# Side-chain replacements in a minibinder for a DUF982 protein

The target is a DUF982 domain-containing protein from the Rhizobium/Agrobacterium group.

Target sequence: MSKSWKNPVLISIGEPPVETVIDSVQAASWAMIEDWPLDEGPALDKALHACTGVIEGKRKSEDARAAFVAAAEEAGILVRA

Starting binder: QETAVERRERLMAKLMLLLFRQELSDFLERVAAEEAEEAEGAAEALEELEALIEYMMFRIERMIRRMREMRRRQREARRRRLRRRRRR

Predicted structure:
């Protein structure tokens, strides 16, 4: 089971772009899978690995949050961390 | 050697499978926690399972389309580079 992050992340995604609250590893994972504007990138790779690690029980949820924020910055879609 | 796009595809696929596994596990825990001794409860659980399967199939289709789009963009970028070289 996943836990909600204490501090949600706000990003702008979709067509048309909509400000979307991302409050969990699951929500972050789906955003990167389905709605990400970049096809690839090093921060995106790290965020995908971090989310995978959390779901596998090998990493802390807050590590995935930090990696996700970096990926959103890389993609130019970060509204508020 | 794996390209960046191929790596992204592999990571996306693995993550999606883990997400589905977690959703199935959560569903099974809920069913087990409920006293599903009644026929109505069993029918309701079946309907929820069918909806979950349809949801999973929809997301798989979306991912396949996104992967095709990523590969198409990669091909277009390669063609643009080749055209620029030939003009030189």
């Amino acid at each position: 089971m996943s836990k909600s992050w204490k501090n949600p992340v706000l990003i702008s995604i979709g067509e048309p772009p909509v400000e979307t609250v991302i409050d969990s590893v699951q929500a972050a994972s789906w955003a990167m899978i389905e709605d990400w504007p970049l096809d690839e990138g090093p921060a995106l790779d790290k965020a995908l690995h971090a989310c995978t690690g959390v779901i596998e029980g090998k990493r802390k949820s807050e590590d995935a949050r930090a990696a996700f924020v970096a990926a959103a910055e890389e993609a130019g879609i970060l509204v508020r961390a | 050697q794996e390209t960046a796009v191929e790596r992204r595809e592999r990571l996306m696929a693995k993550l999606m499978l883990l997400l589905f596994r977690q959703e199935l596990s959560d569903f099974l825990e809920r069913v087990a926690a409920e006293e599903a001794e009644e026929a109505e409860g069993a029918a309701e659980a079946l309907e929820e399972l069918e909806a979950l399967i349809e949801y999973m199939m929809f997301r798989i289709e979306r991912m396949i389309r996104r992967m095709r789009e990523m590969r198409r963009r990669q091909r277009e970028a390669r063609r643009r580079r080749l055209r620029r070289r030939r003009r030189r």

All structures and binding effects described here are computed predictions, not measurements.

## L19G and R73N

The binder receives L19G and R73N, and predicted binding is severely impaired. In the starting design, our reference, L19 lies against target Q26, S29, W30 and I55, while R73 pairs with target D39. The mutant cannot be placed reliably; lost packing, lost charge or glycine's weakening of the first helix could each contribute.

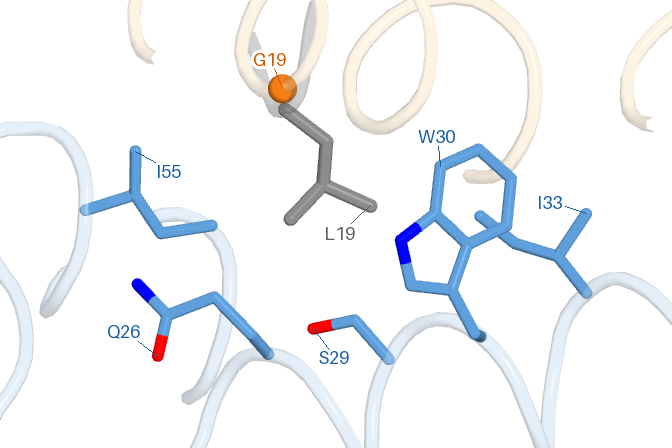
L19G overlaid on the reference pose near target Q26, W30 and I55, with the old side chain gray, the new orange and target residues blue. Only one of the repeated predictions is pictured each time, with dashes for its possible hydrogen bonds; only those that persist from model to model count as bonds in the text.

## L11F

With L11F, affinity will probably decrease. Leucine in the first helix touches target D45, L48 and H49, but phenylalanine keeps only H49, suggesting that a flat ring fits this surface poorly.

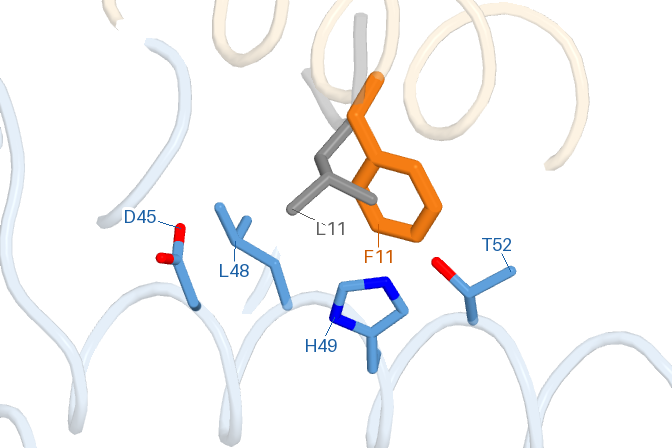
L11F beside target D45, L48 and H49.

## A4H and L11H

The model suggests that A4H with L11H leaves affinity lower than before. H4 only grazes target E40, where alanine packed. H11 hydrogen-bonds to target H49 but, like phenylalanine, gives up D45 and L48, although the two replacements share the result.

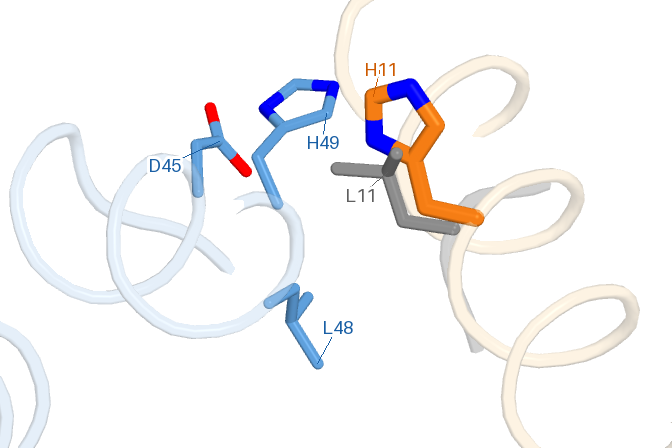
L11H beside target D45, L48 and H49.

## R59I

For R59I, the predicted call is sharply reduced binding. From the second helix, arginine rests on target W30 and forms a salt bridge with E34. Isoleucine lacks both its reach and its charge, which may explain why no dependable complex emerges.

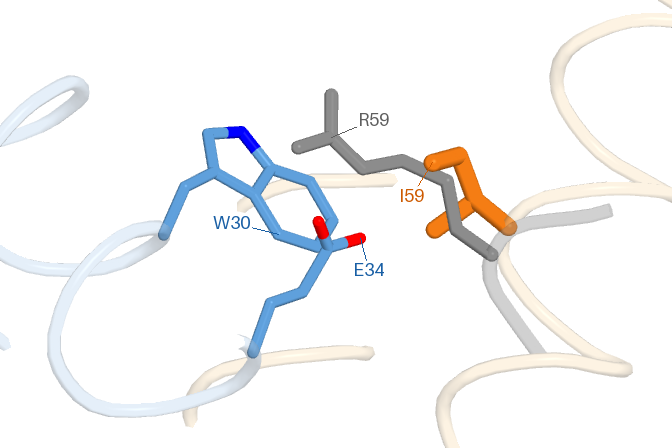
R59I beside target W30 and E34.

## M16F and R66K

The M16F, R66K mutant behaves as an improved binder in the prediction and becomes the reference. F16 retains target W30 but not I33, which binder M63 now touches. K66 keeps the hydrogen bond to the target's W36 backbone and releases E34. Aromatic packing on W30 may help, but neither replacement is tested alone.

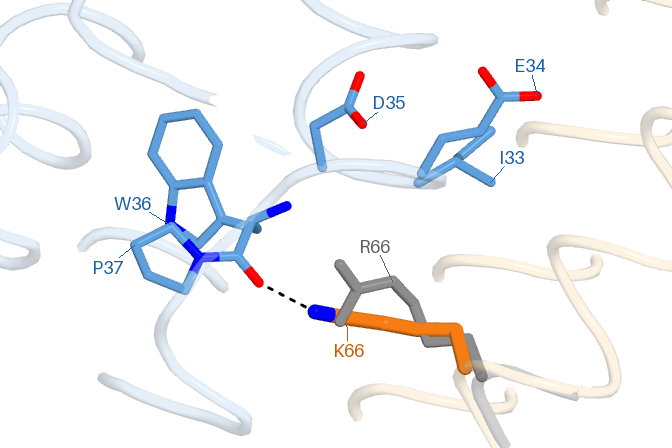
R66K beside target E34, D35 and W36.

## L19I and E23D

L19I and E23D together impair modelled binding. I19 holds target Q26 and W30 but loses S29 and I55, while the shorter D23 no longer hydrogen-bonds to Q26. Reduced coverage of the nonpolar I55 is one possible cause.

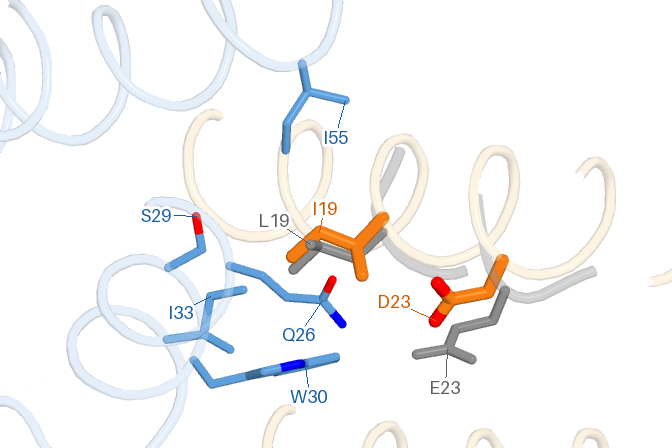
L19I and E23D near target Q26, S29, W30 and I55.

## R59L

After R59L, affinity will probably fall steeply, and the binder's position becomes uncertain. Leucine could in principle cover target W30, but cannot replace the salt bridge to E34.

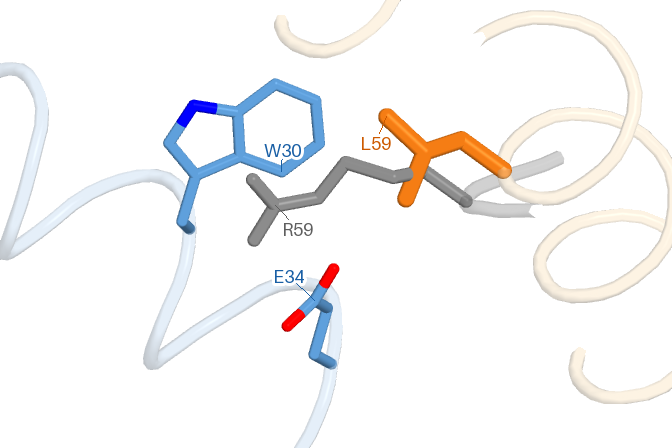
R59L beside target W30 and E34.

## A4S and L15F

The model puts affinity far lower with A4S and L15F, and finds no trustworthy arrangement. In the reference, A4 meets target E40 and L15 nestles among S29, I33 and C51. A ring may crowd that site, though a contribution from serine cannot be excluded.

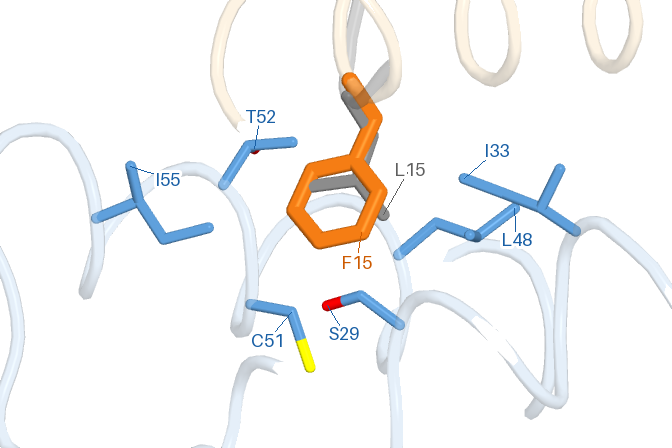
L15F among target S29, I33, L48 and C51.

## R59I with F16 and K66 present

Applied to the current reference, R59I is predicted to reduce binding drastically. Again the complex is poorly defined, so F16 and K66 apparently cannot make up for the arginine's hold on target W30 and E34.

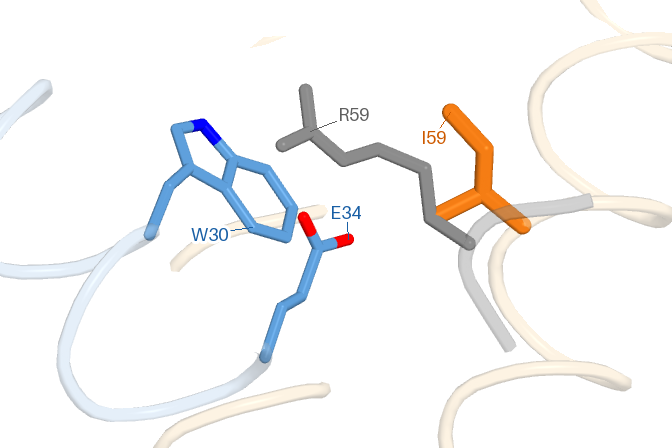
R59I overlaid on the reference pose beside target W30 and E34.

## L15Q and R59L

The L15Q, R59L mutant is computed to be badly compromised, with no reliable placement. Glutamine brings a polar amide to the site by target I33 and C51. Because R59L is so damaging alone, however, little can be learned about position 15.

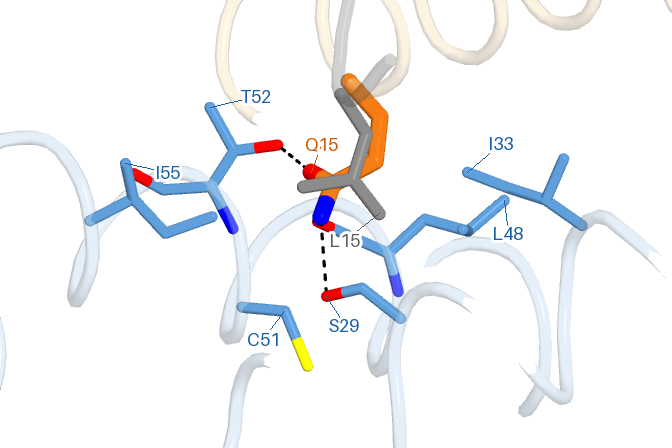
L15Q among target S29, I33, L48 and C51.

## Q22S

Q22S has no net effect on predicted binding. Glutamine only brushes target M1, S2 and Q26, so little seems to be lost when serine makes no lasting contact. The reference keeps Q22.

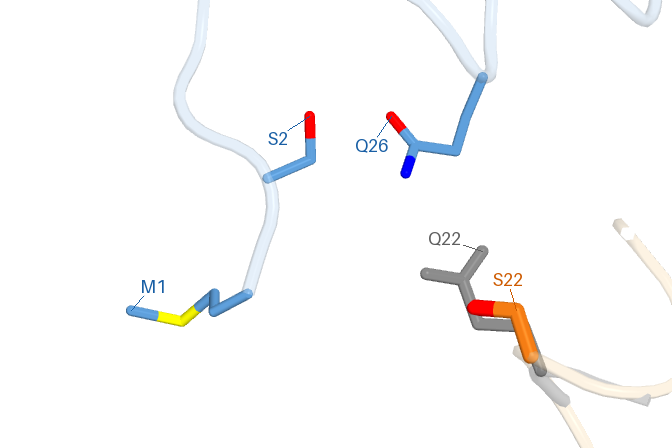
Q22S near target M1, S2 and Q26.

## L18A and L19I

With L18A and L19I, affinity will probably increase, and both are carried forward. Position 18 trades target T52 and E56 for I55, and I19 packs on W30 and I55. Binder Y55 gains a hydrogen bond to target W30, while binder K14 loses its salt bridge to target E56.

Alongside D23, the same isoleucine missed target I55. A smaller neighbor may let it settle closer, a reminder that a replacement's value can depend on its context.

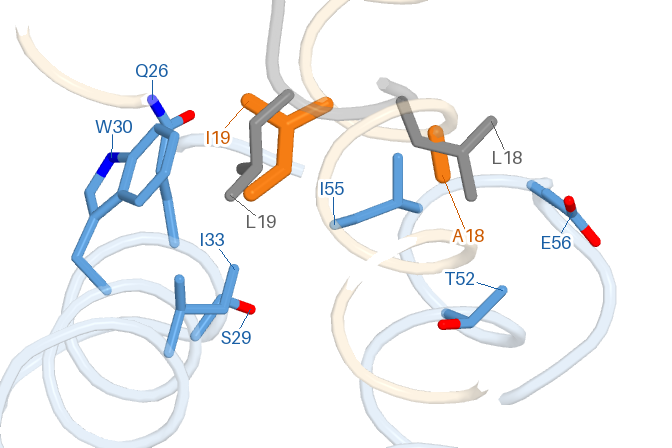
L18A and L19I near target W30, T52, I55 and E56.

## E23S

The model suggests that E23S leaves affinity higher, making this mutant the reference. Glutamate's hydrogen bond to target Q26 disappears, and serine forms no persistent contact. The contacts do not explain the gain, though shedding negative charge near an acidic target might help.

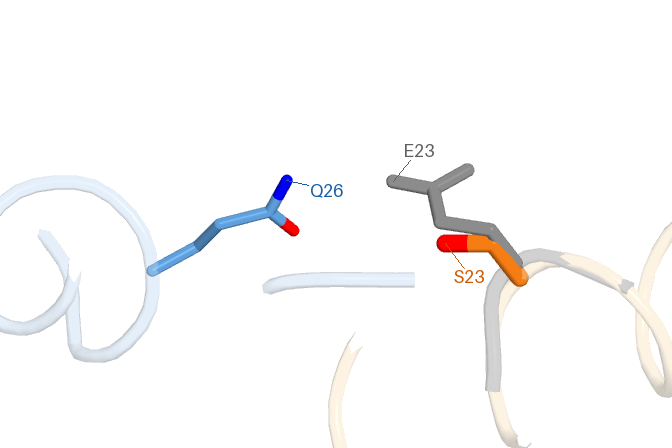
E23S near target Q26.

## V5K and K66A

The predicted call for V5K with K66A is much weaker binding. K5 lies against target D39 and E40, whereas valine scarcely reached E40. A66 forfeits the hydrogen bond to the target's W36 backbone. Both arginine and lysine supply that bond, so its loss is a plausible, though unisolated, cause.

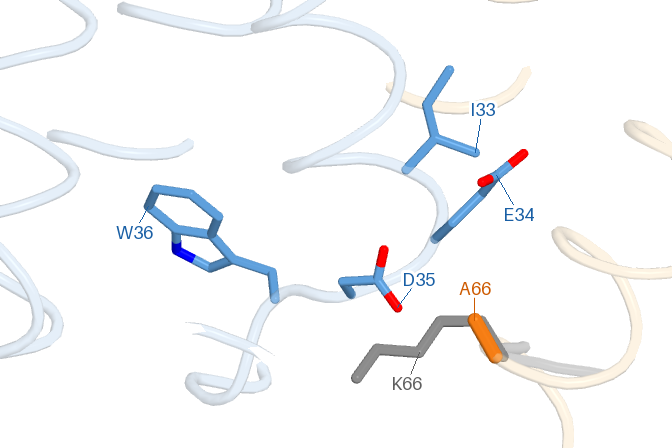
K66A beside target I33, E34 and W36.

## L11M and L15A

The L11M, L15A mutant is modelled as roughly equivalent to the reference and is not adopted. Flexible M11 preserves target D45 and L48 and adds H49. A15 largely withdraws from leucine's site at target S29, I33, C51 and T52. New packing of binder I19 on target Q26 and binder M56 on target W30 may compensate.

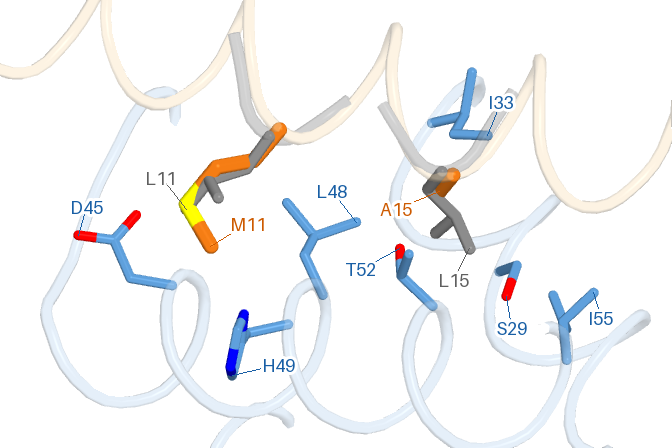
L11M and L15A near target I33, D45, L48, H49 and T52.

## R8Q and I19V

R8Q and I19V together impair predicted binding. Arginine donates hydrogen bonds to the backbone of target M32, L38 and D39; glutamine merely rests against E40 and L44. V19 keeps target W30 but exchanges I55 for Q26. Either loss could matter.

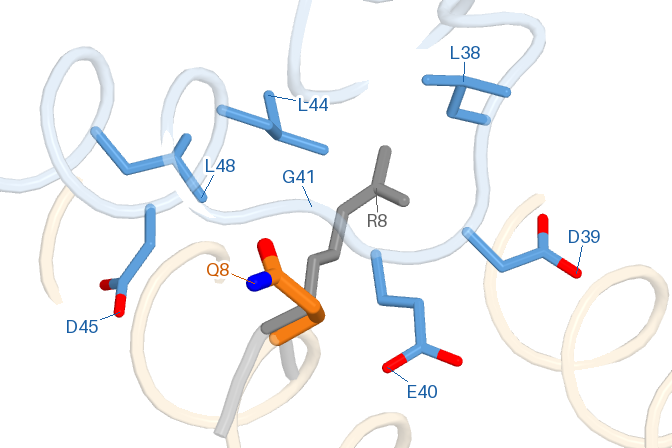
R8Q near target L38, D39, E40 and L44.

## M70R and R73K

Given M70R and R73K, affinity will probably drop sharply. R70 takes over the salt bridge to target D39 and hydrogen-bonds to the W36 backbone, while K73 disengages. Further along the second helix, Y55 loses its bond to target W30 and R62 its pairing with target D35. The local gains may come at the cost of that helix's overall fit.

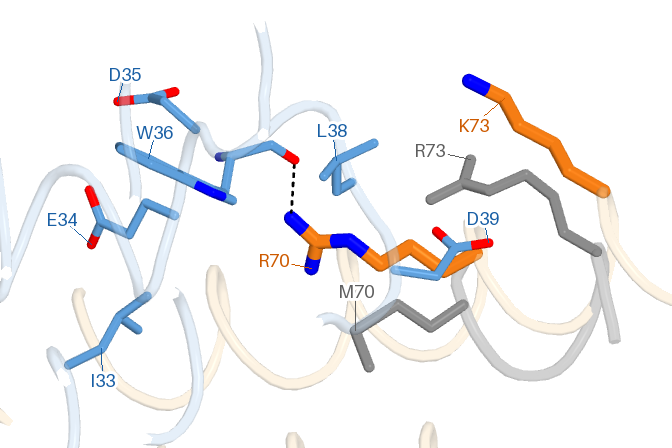
M70R and R73K near target D35, W36 and D39.

## L11V and R62K

The model leaves affinity about where it was after L11V and R62K, so the reference stands. V11 loses target D45 but, unlike the ring side chains, keeps L48, and it also meets H49. K62 retains the salt bridge to target E34 without that to D35, which appears dispensable here.

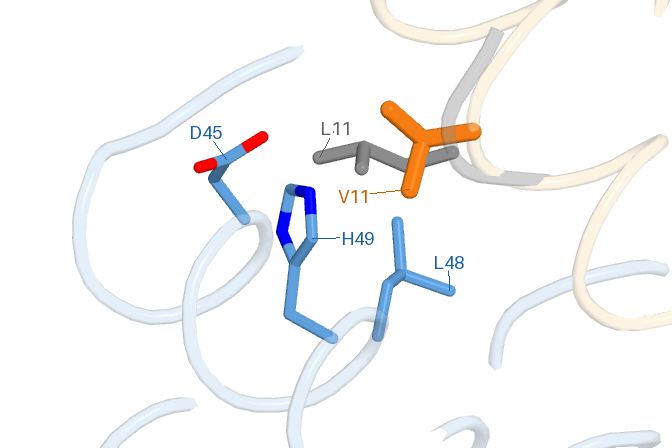
L11V beside target D45, L48 and H49.

## R8T and R73N

For R8T with R73N, the predicted call is essentially unchanged binding, and neither is kept. T8 gives up arginine's backbone bonds but hydrogen-bonds to target D45 and packs on E40 and L44. N73 hydrogen-bonds to target D39, which gains a salt bridge from binder K66. These substitute contacts may offset the losses. The tolerance of N73 here also hints that L19G drove the earlier decline.

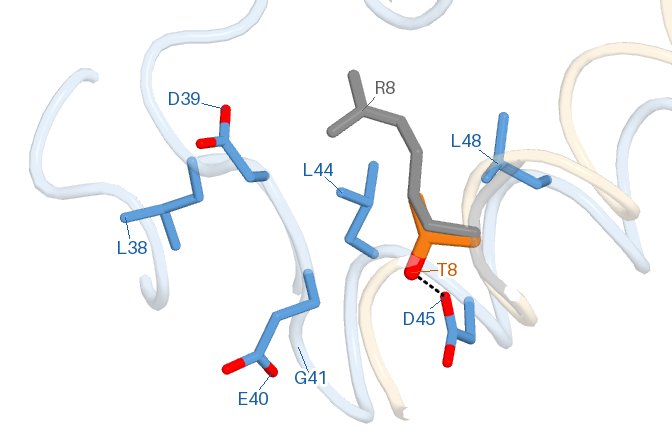
R8T near target D39, E40, L44 and D45.

## What the target asks of a binder

The best design combines M16F, L18A, L19I, E23S and R66K. It is predicted to bind far better than the start, with a confidently modelled interface.

Final binder: QETAVERRERLMAKLFLAIFRQSLSDFLERVAAEEAEEAEGAAEALEELEALIEYMMFRIERMIRKMREMRRRQREARRRRLRRRRRR

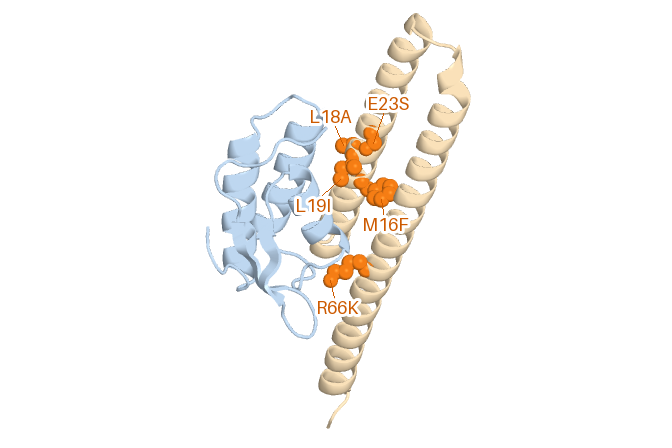
The final complex, with the target pale blue, the binder pale orange and side chains that differ from the start as orange spheres.

The predictions favor a nonpolar first-helix face against target W30, I33, L48 and I55. Binder position 11 suits an aliphatic side chain that reaches L48, rather than a ring. Position 15 accepts leucine, or alanine alongside M11, while phenylalanine is suspect. F16 covers target W30, and A18 with I19 covers target I55. Positions 22 and 23 need no polar contact, and serine is preferred to glutamate at 23.

Against the target's acidic residues and exposed backbone, the predictions favor positive charges and hydrogen-bond donors. The clearest requirement is binder R59, spanning target W30 and E34, where isoleucine and leucine should be avoided. Arginine or lysine serves at 62 for target E34 and at 66 for the W36 backbone. R8 and R73 engage the loop around target D39, though other polar contacts can stand in for them. Glycine at 19, alanine at 66 and the R70, K73 pair all occur in mutants with large predicted losses, although none of these replacements is tested alone.